# A nanobody interface on an FkbM methyltransferase domain

The nanobody covered a surface where helices, short loops and a strand meet on an FkbM methyltransferase domain-containing protein from Alphaproteobacteria. This surface combined aliphatic side chains, glycine-rich backbone and several aspartates. All structures and effects described here came from computation, and none was measured experimentally.

Target sequence: MQGRYEEIIALGGVPVVVDAGANIGAATIWFKQQYPKAAVVAVEPDPGNAEVLRMNVANLADIYVLEAAIGSENGFVSLISEGLGWAVQTERATSGIPIVTIDDAVGKVPNGVPFIAKIDIEGFERDLFSANTDWIDSMAAVIIEPHDWMLQGQYTSVPFQRAMGLRDFEMLHIGENIFYIR

Starting nanobody: QVQLVESGGGSVQAGGSLRLSCAASGTPLRLYPIGWFRQAPGKEREGVAALRVIAPGTYYADSVKGRFTVSLDNAKNTVYLQMNSLKPEDTALYYCAATRSWGGRYLSEDRYQYWGQGTQVTVSA

Co-folded model of the target and the binder:
Amino acid sequence: MQGRYEEIIALGGVPVVVDAGANIGAATIWFKQQYPKAAVVAVEPDPGNAEVLRMNVANLADIYVLEAAIGSENGFVSLISEGLGWAVQTERATSGIPIVTIDDAVGKVPNGVPFIAKIDIEGFERDLFSANTDWIDSMAAVIIEPHDWMLQGQYTSVPFQRAMGLRDFEMLHIGENIFYIR
Amino acid sequence: QVQLVESGGGSVQAGGSLRLSCAASGTPLRLYPIGWFRQAPGKEREGVAALRVIAPGTYYADSVKGRFTVSLDNAKNTVYLQMNSLKPEDTALYYCAATRSWGGRYLSEDRYQYWGQGTQVTVSA
């Protein structure tokens, strides 16, 4: 990862971290601390979380906050509150919160070049990895928090397992996250 | 303003070689995917080759694999298409294209926003 970060900068680009499901910004802040010359595109569909996120990152440079869901293609989602009551999920709808692609997110950054995708989107990884997955090939790392443990019977991890298995990444499981690194 | 200018087209006998050039201004080709396309008379434009410098990748249509090579000269902001073992069916108007998208499918023309005027390649039997 460090080698790709430095390569992008040396060529005059801006390394872009896409923090999908940014919540209140903890991972966004951590990425900015680790990669000070990177831009972070923090994507959060919940308006309340997005408000807190904006406050938490207000004094950091090169942070882009998108009140949207990350998905396989443009469209809309609605927020649903199910399961344990402390996790907010999304599902495709005909109107509501916009869906942006990974490519859309990277495109917000002038001279932005894909670097890292952090995916923690409460089961919507099923959609994100179901189609249009070639953006994975531009990433140095993809970091995924799976949600099968809380969404039993929905198989939300199956599409990303298929998509990542077609590519040459080393895999590390650390805490709640699966790290696909090359 | 992004501008792409192709050159290096011409006539050649089958089995010969040509090198096409695409000089770009207004965009640093080293940061974005670049493609070569061709359109033969009476046919749809088709992807031939594409290059991505960062997270490097090269992409070729099956009809040209092993015969064509795409490359970039970063200092000149110029992409090349080396065409070897040319066949009459390679006769076409060849276009350079550039995109600011990272979504893959780099041989599909709908990914590309910036296009050159084209350079003619004619391969005699």

Residues are numbered sequentially along each chain, without an antibody numbering scheme. Each mutant was built on the running best, initially the starting nanobody, and compared with it.

## The Leu11 patch and its surroundings

Changing arginine 30 to lysine in CDR1 and arginine 52 to aspartate in CDR2 sharply decreased predicted affinity, leaving no reliable binding mode. Arg30 had lain against target Leu11 and hydrogen-bonded to its backbone, while Arg52 had bonded to the backbone of target Asp137. Placing a carboxylate near that acidic residue may have been repulsive, although the two changes were not separated.

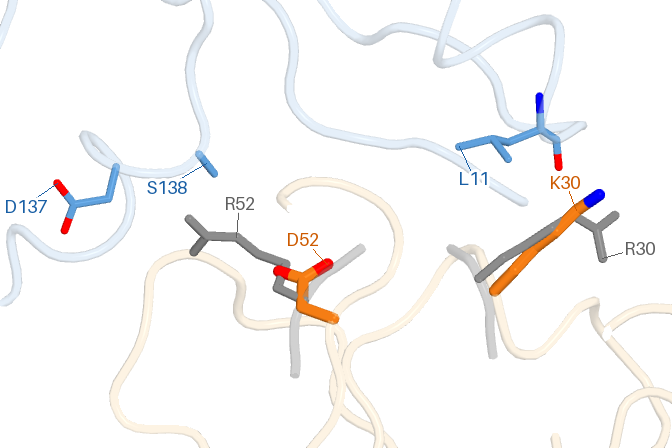
Arginine 30 to lysine and arginine 52 to aspartate near target Leu11, Asp137 and Ser138, with old side chains gray, new ones orange and target residues blue. These views use one predicted model apiece and draw its polar contacts as dashes; the description keeps to bonds found in a majority of the models.

With leucine 31 to isoleucine in CDR1 and glycine 104 to alanine in CDR3, the modelled interaction became much weaker and the placement uncertain. Leu31 had rested on target Leu11, Gly12, Gly13 and Asn111, whereas Gly104 only grazed target Asp134. Both changes were small, and the contacts did not explain the loss.

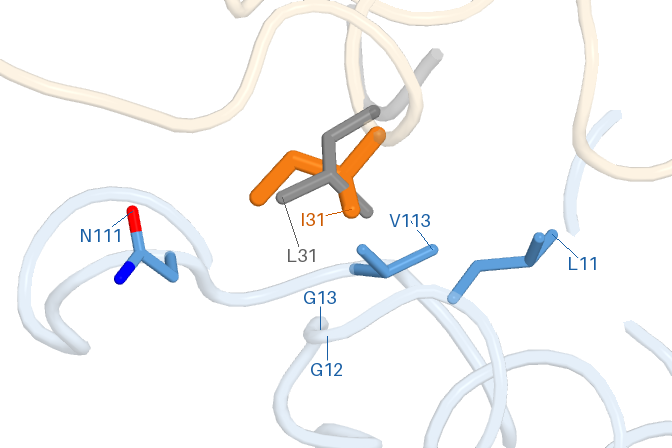
Leucine 31 to isoleucine beside target Leu11, Gly12, Gly13 and Asn111.

Leucine 31 to phenylalanine, paired with glycine 104 to glutamate, also caused a large decrease in predicted affinity, with no dependable pose. The ring may have crowded the target's glycine loop, or the glutamate may have repelled target Asp134. Both mutants at position 104 removed a glycine, so CDR3 may have needed its flexibility.

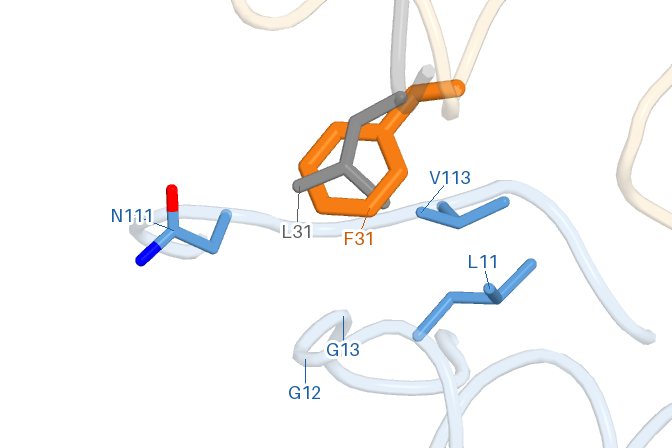
Leucine 31 to phenylalanine beside target Leu11, Gly12, Gly13 and Asn111.

## CDR3 along the acidic helices and the strand

The mutant carrying arginine 30 to leucine and tryptophan 102 to lysine had a far weaker modelled interaction and no well-defined position. Trp102 of CDR3 had covered target Val113, Pro114 and Ser138, with its backbone hydrogen-bonded to target Asp103. Lysine offers no comparable flat surface, and leucine cannot form a side-chain hydrogen bond as Arg30 had.

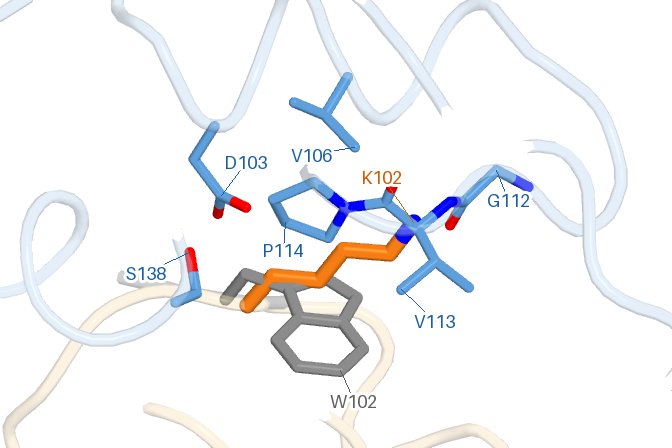
Tryptophan 102 to lysine, overlaid on the earlier design's pose, near target Asp103, Val113, Pro114 and Ser138.

Serine 101 to asparagine with tryptophan 102 to arginine likewise decreased predicted affinity greatly, and the complex could not be modelled with confidence. Ser101 had hydrogen-bonded to target Asp103, as asparagine could in principle. The likelier cause was a charged group at 102, facing largely nonpolar residues on the target strand.

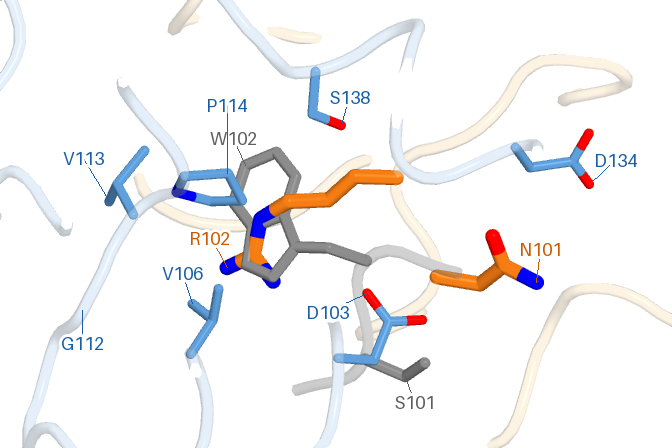
Serine 101 to asparagine and tryptophan 102 to arginine near target Asp103, Val113, Pro114 and Ser138.

Tyrosine 32 to serine in CDR1 and arginine 105 to histidine in CDR3 left predicted affinity essentially unchanged, and the running best was kept. Tyr32 had brushed target Asn111, while serine made no consistent contact. Arginine and histidine at 105 both merely skimmed target Asp134, suggesting that these positions were peripheral.

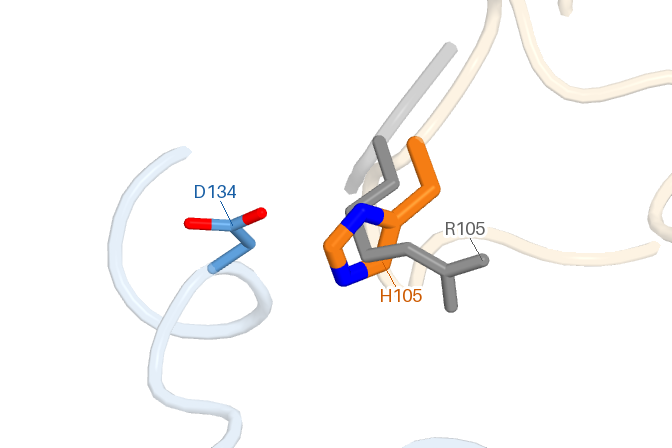
Arginine 105 to histidine next to target Asp134.

Combining leucine 31 to isoleucine with serine 101 to phenylalanine made the modelled interaction stronger, and this mutant became the running best. Ile31 kept the same target neighbours as leucine. Phe101 lay against target Asp103 in place of the serine hydrogen bond, and that aspartate gained a backbone hydrogen bond from binder Gly103 and a salt bridge with binder Arg111. Binder Arg52 lost its bond to target Asp137.

The new bonds suggested that CDR3 had settled more favorably around the aspartate, although neither change could be credited alone. Ile31 was evidently tolerable here, which cast more suspicion on alanine 104 in the earlier pairing.

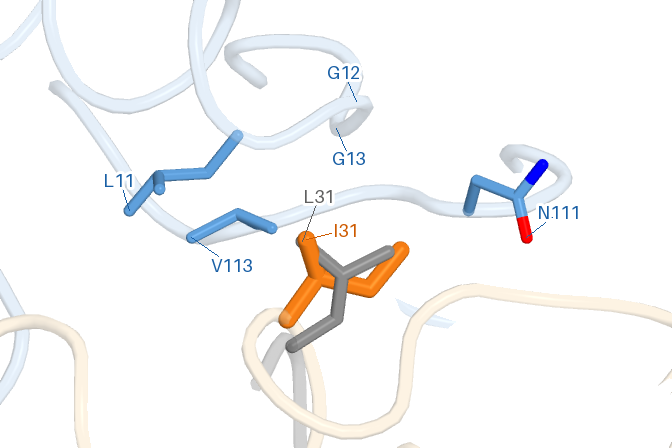
Leucine 31 to isoleucine among target Leu11, Gly12, Gly13, Asn111 and Val113.

## CDR1 and CDR3 across Leu11 and Asp103 of the target

Arginine 30 to methionine together with phenylalanine 101 to leucine had little effect on the modelled interaction, and neither change was retained. Met30 lost the hydrogen bond and made only slight contact with target Leu11, while Leu101 still rested on target Asp103. Neither the Arg30 bond nor an aromatic ring at 101 therefore appeared essential.

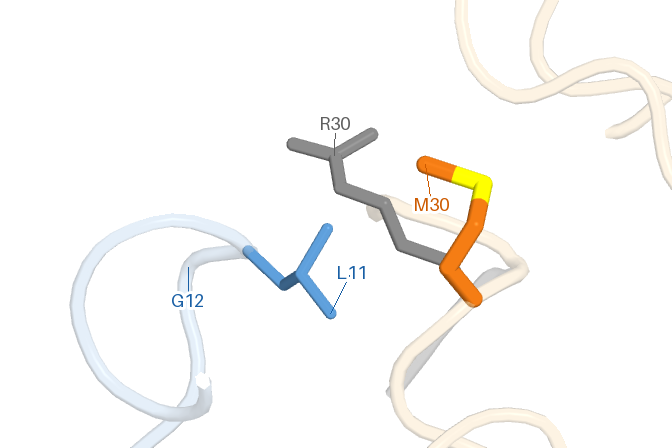
Arginine 30 to methionine beside target Leu11 and Gly12.

When isoleucine 31 to leucine was paired with tryptophan 102 to arginine, predicted affinity fell steeply and no convincing pose remained. Leucine had already been accommodated against the target's glycine loop in the starting design. Loss of the indole over target Val113 and Pro114 was thus the more plausible cause.

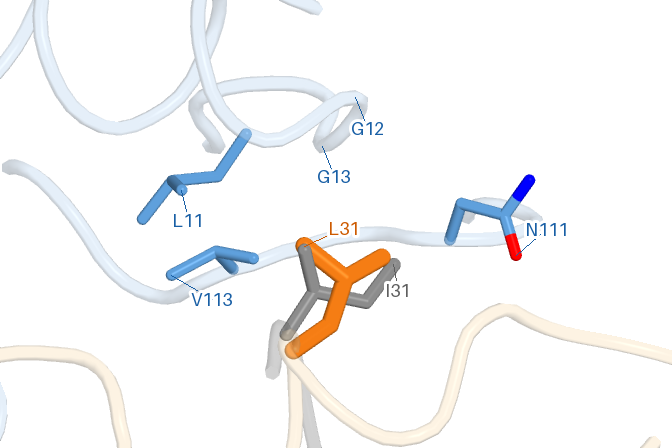
Isoleucine 31 to leucine beside target Leu11, Gly12, Gly13 and Asn111.

Arginine 100 to histidine plus tryptophan 102 to leucine, both in CDR3, weakened the modelled interaction severely and left the orientation unresolved. Arg100 had only lightly contacted target Gly107. Leucine preserved hydrophobicity at 102 but not the breadth of tryptophan, suggesting that size and shape also mattered, though His100 may have contributed.

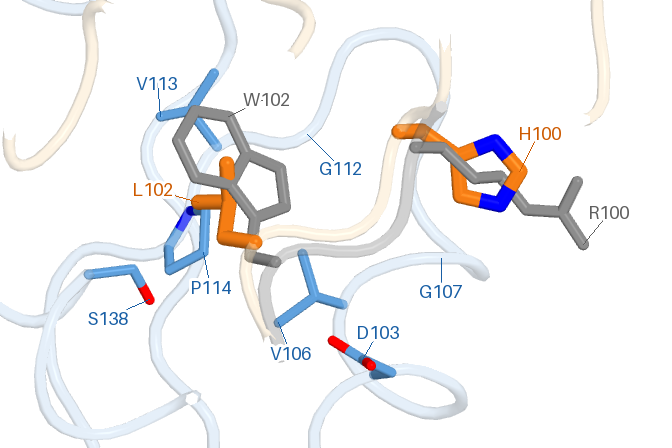
Arginine 100 to histidine and tryptophan 102 to leucine, overlaid on the earlier design's pose, near target Gly107, Val113 and Pro114.

Predicted affinity decreased with the CDR3 pair arginine 100 to glutamine and arginine 111 to lysine. Gln100 brushed target Asn111 instead of Gly107, and binder Lys111 made no lasting contact, so the salt bridge to target Asp103 disappeared. Positive charge alone seemed insufficient, perhaps because the bridge needed arginine's reach and forked guanidinium group.

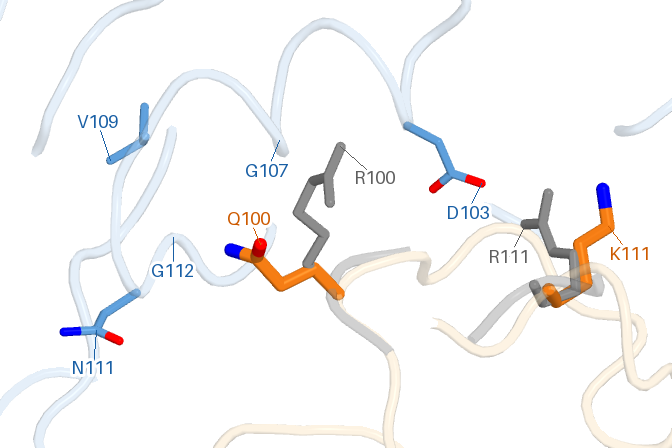
Arginine 100 to glutamine and arginine 111 to lysine near target Asp103, Gly107 and Asn111.

## The hydrophobic patch under CDR2 and the interface rim

Isoleucine 54 to proline in CDR2, with arginine 111 to valine, gave a much weaker modelled interaction and no trustworthy placement. Ile54 had fitted against target Ile8, Leu11 and Val113. Proline is shorter and constrains the backbone, while valine cannot form a salt bridge with target Asp103, so two separate anchors were probably disturbed.

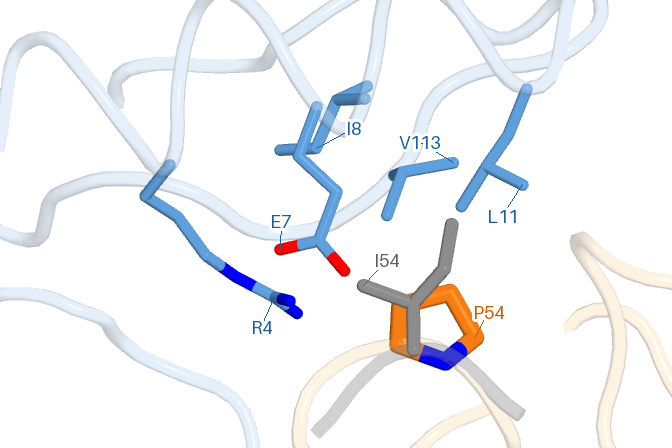
Isoleucine 54 to proline facing target Ile8, Leu11 and Val113.

Threonine 27 to histidine in CDR1 and phenylalanine 101 to glycine together decreased predicted affinity. The hydrogen bond from Thr27 to target Asn111 was lost, Gly101 scarcely reached target Asp103, and binder Ile31 came away from target Leu11. Binder Tyr32 gained packing against target Asn111 and a bond to its backbone, apparently without compensating. Since leucine had been tolerated at 101, side-chain bulk there probably helped.

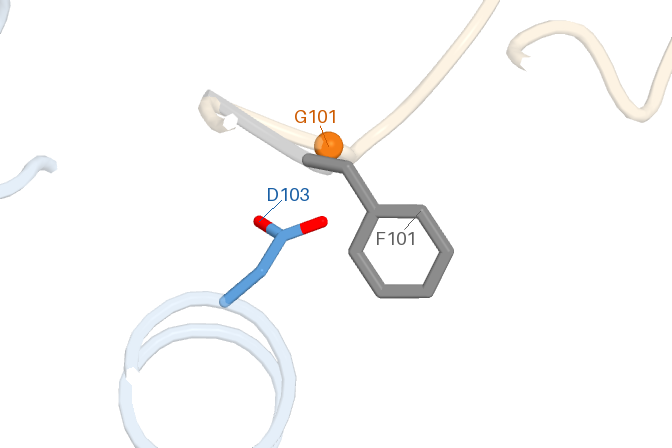
Phenylalanine 101 to glycine beside target Asp103.

For isoleucine 54 to methionine with alanine 55 to glycine, the decrease in predicted affinity was large, and no clear binding mode emerged. Flexible methionine may have matched the aliphatic patch less well than branched isoleucine. Glycine also removed the methyl group that had touched target Ser138, and may have loosened CDR2.

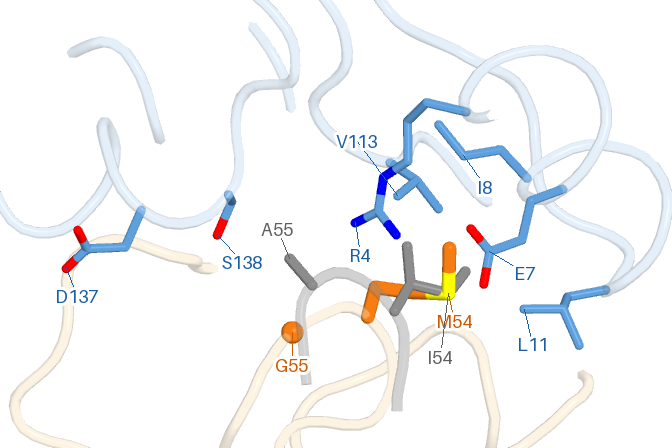
Isoleucine 54 to methionine and alanine 55 to glycine near target Ile8, Leu11, Val113 and Ser138.

Threonine 27 to serine, combined with glutamate 109 to proline in CDR3, strengthened the modelled interaction, and both changes were kept. Ser27 only grazed target Asn111, losing the threonine's hydrogen bond, and neither residue at 109 contacted the target consistently. The contacts did not account for the gain. Proline may have stiffened CDR3, or removing a negative charge may have suited the acidic surface.

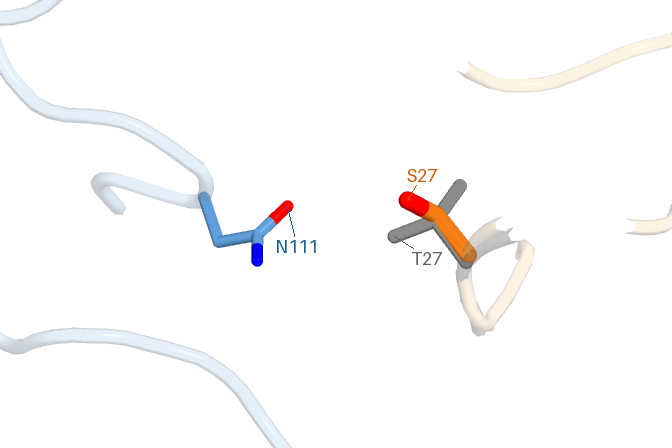
Threonine 27 to serine next to target Asn111.

## The interface as a whole

This mutant was the best overall, differing from the start by Ser27, Ile31, Phe101 and Pro109. Its predicted affinity was much higher, although the interface was modelled with only moderate confidence.

Final nanobody: QVQLVESGGGSVQAGGSLRLSCAASGSPLRIYPIGWFRQAPGKEREGVAALRVIAPGTYYADSVKGRFTVSLDNAKNTVYLQMNSLKPEDTALYYCAATRFWGGRYLSPDRYQYWGQGTQVTVSA

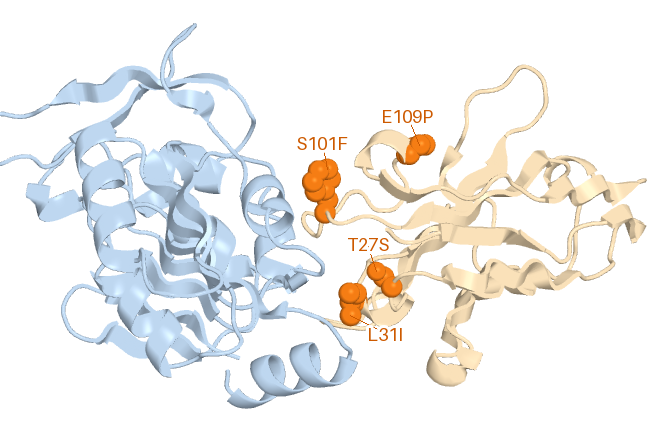
The final complex, with the target pale blue, the binder pale orange and side chains that differ from the start as orange spheres.

Because every mutant carried two changes, preferences at single positions remained inferences. The predictions favored binder Trp102 over target Val113 and Pro114, branched Ile54 against target Ile8, Leu11 and Val113, and a medium aliphatic residue at 31 beside the glycine loop. Around target Asp103, they favored a bulky hydrophobic residue at 101, backbone hydrogen bonds from binder Trp102 and Gly103, and a salt bridge from binder Arg111. Binder Arg30 and Arg100 added bonds to the target backbone at Leu11 and Gly107, although the former seemed dispensable.

Binder positions 32 and 105 appeared permissive. The predictions argued against replacing Trp102, Ile54, Gly104 or Arg111, stripping the side chain from position 101, or bringing acidic residues close to the target's aspartates.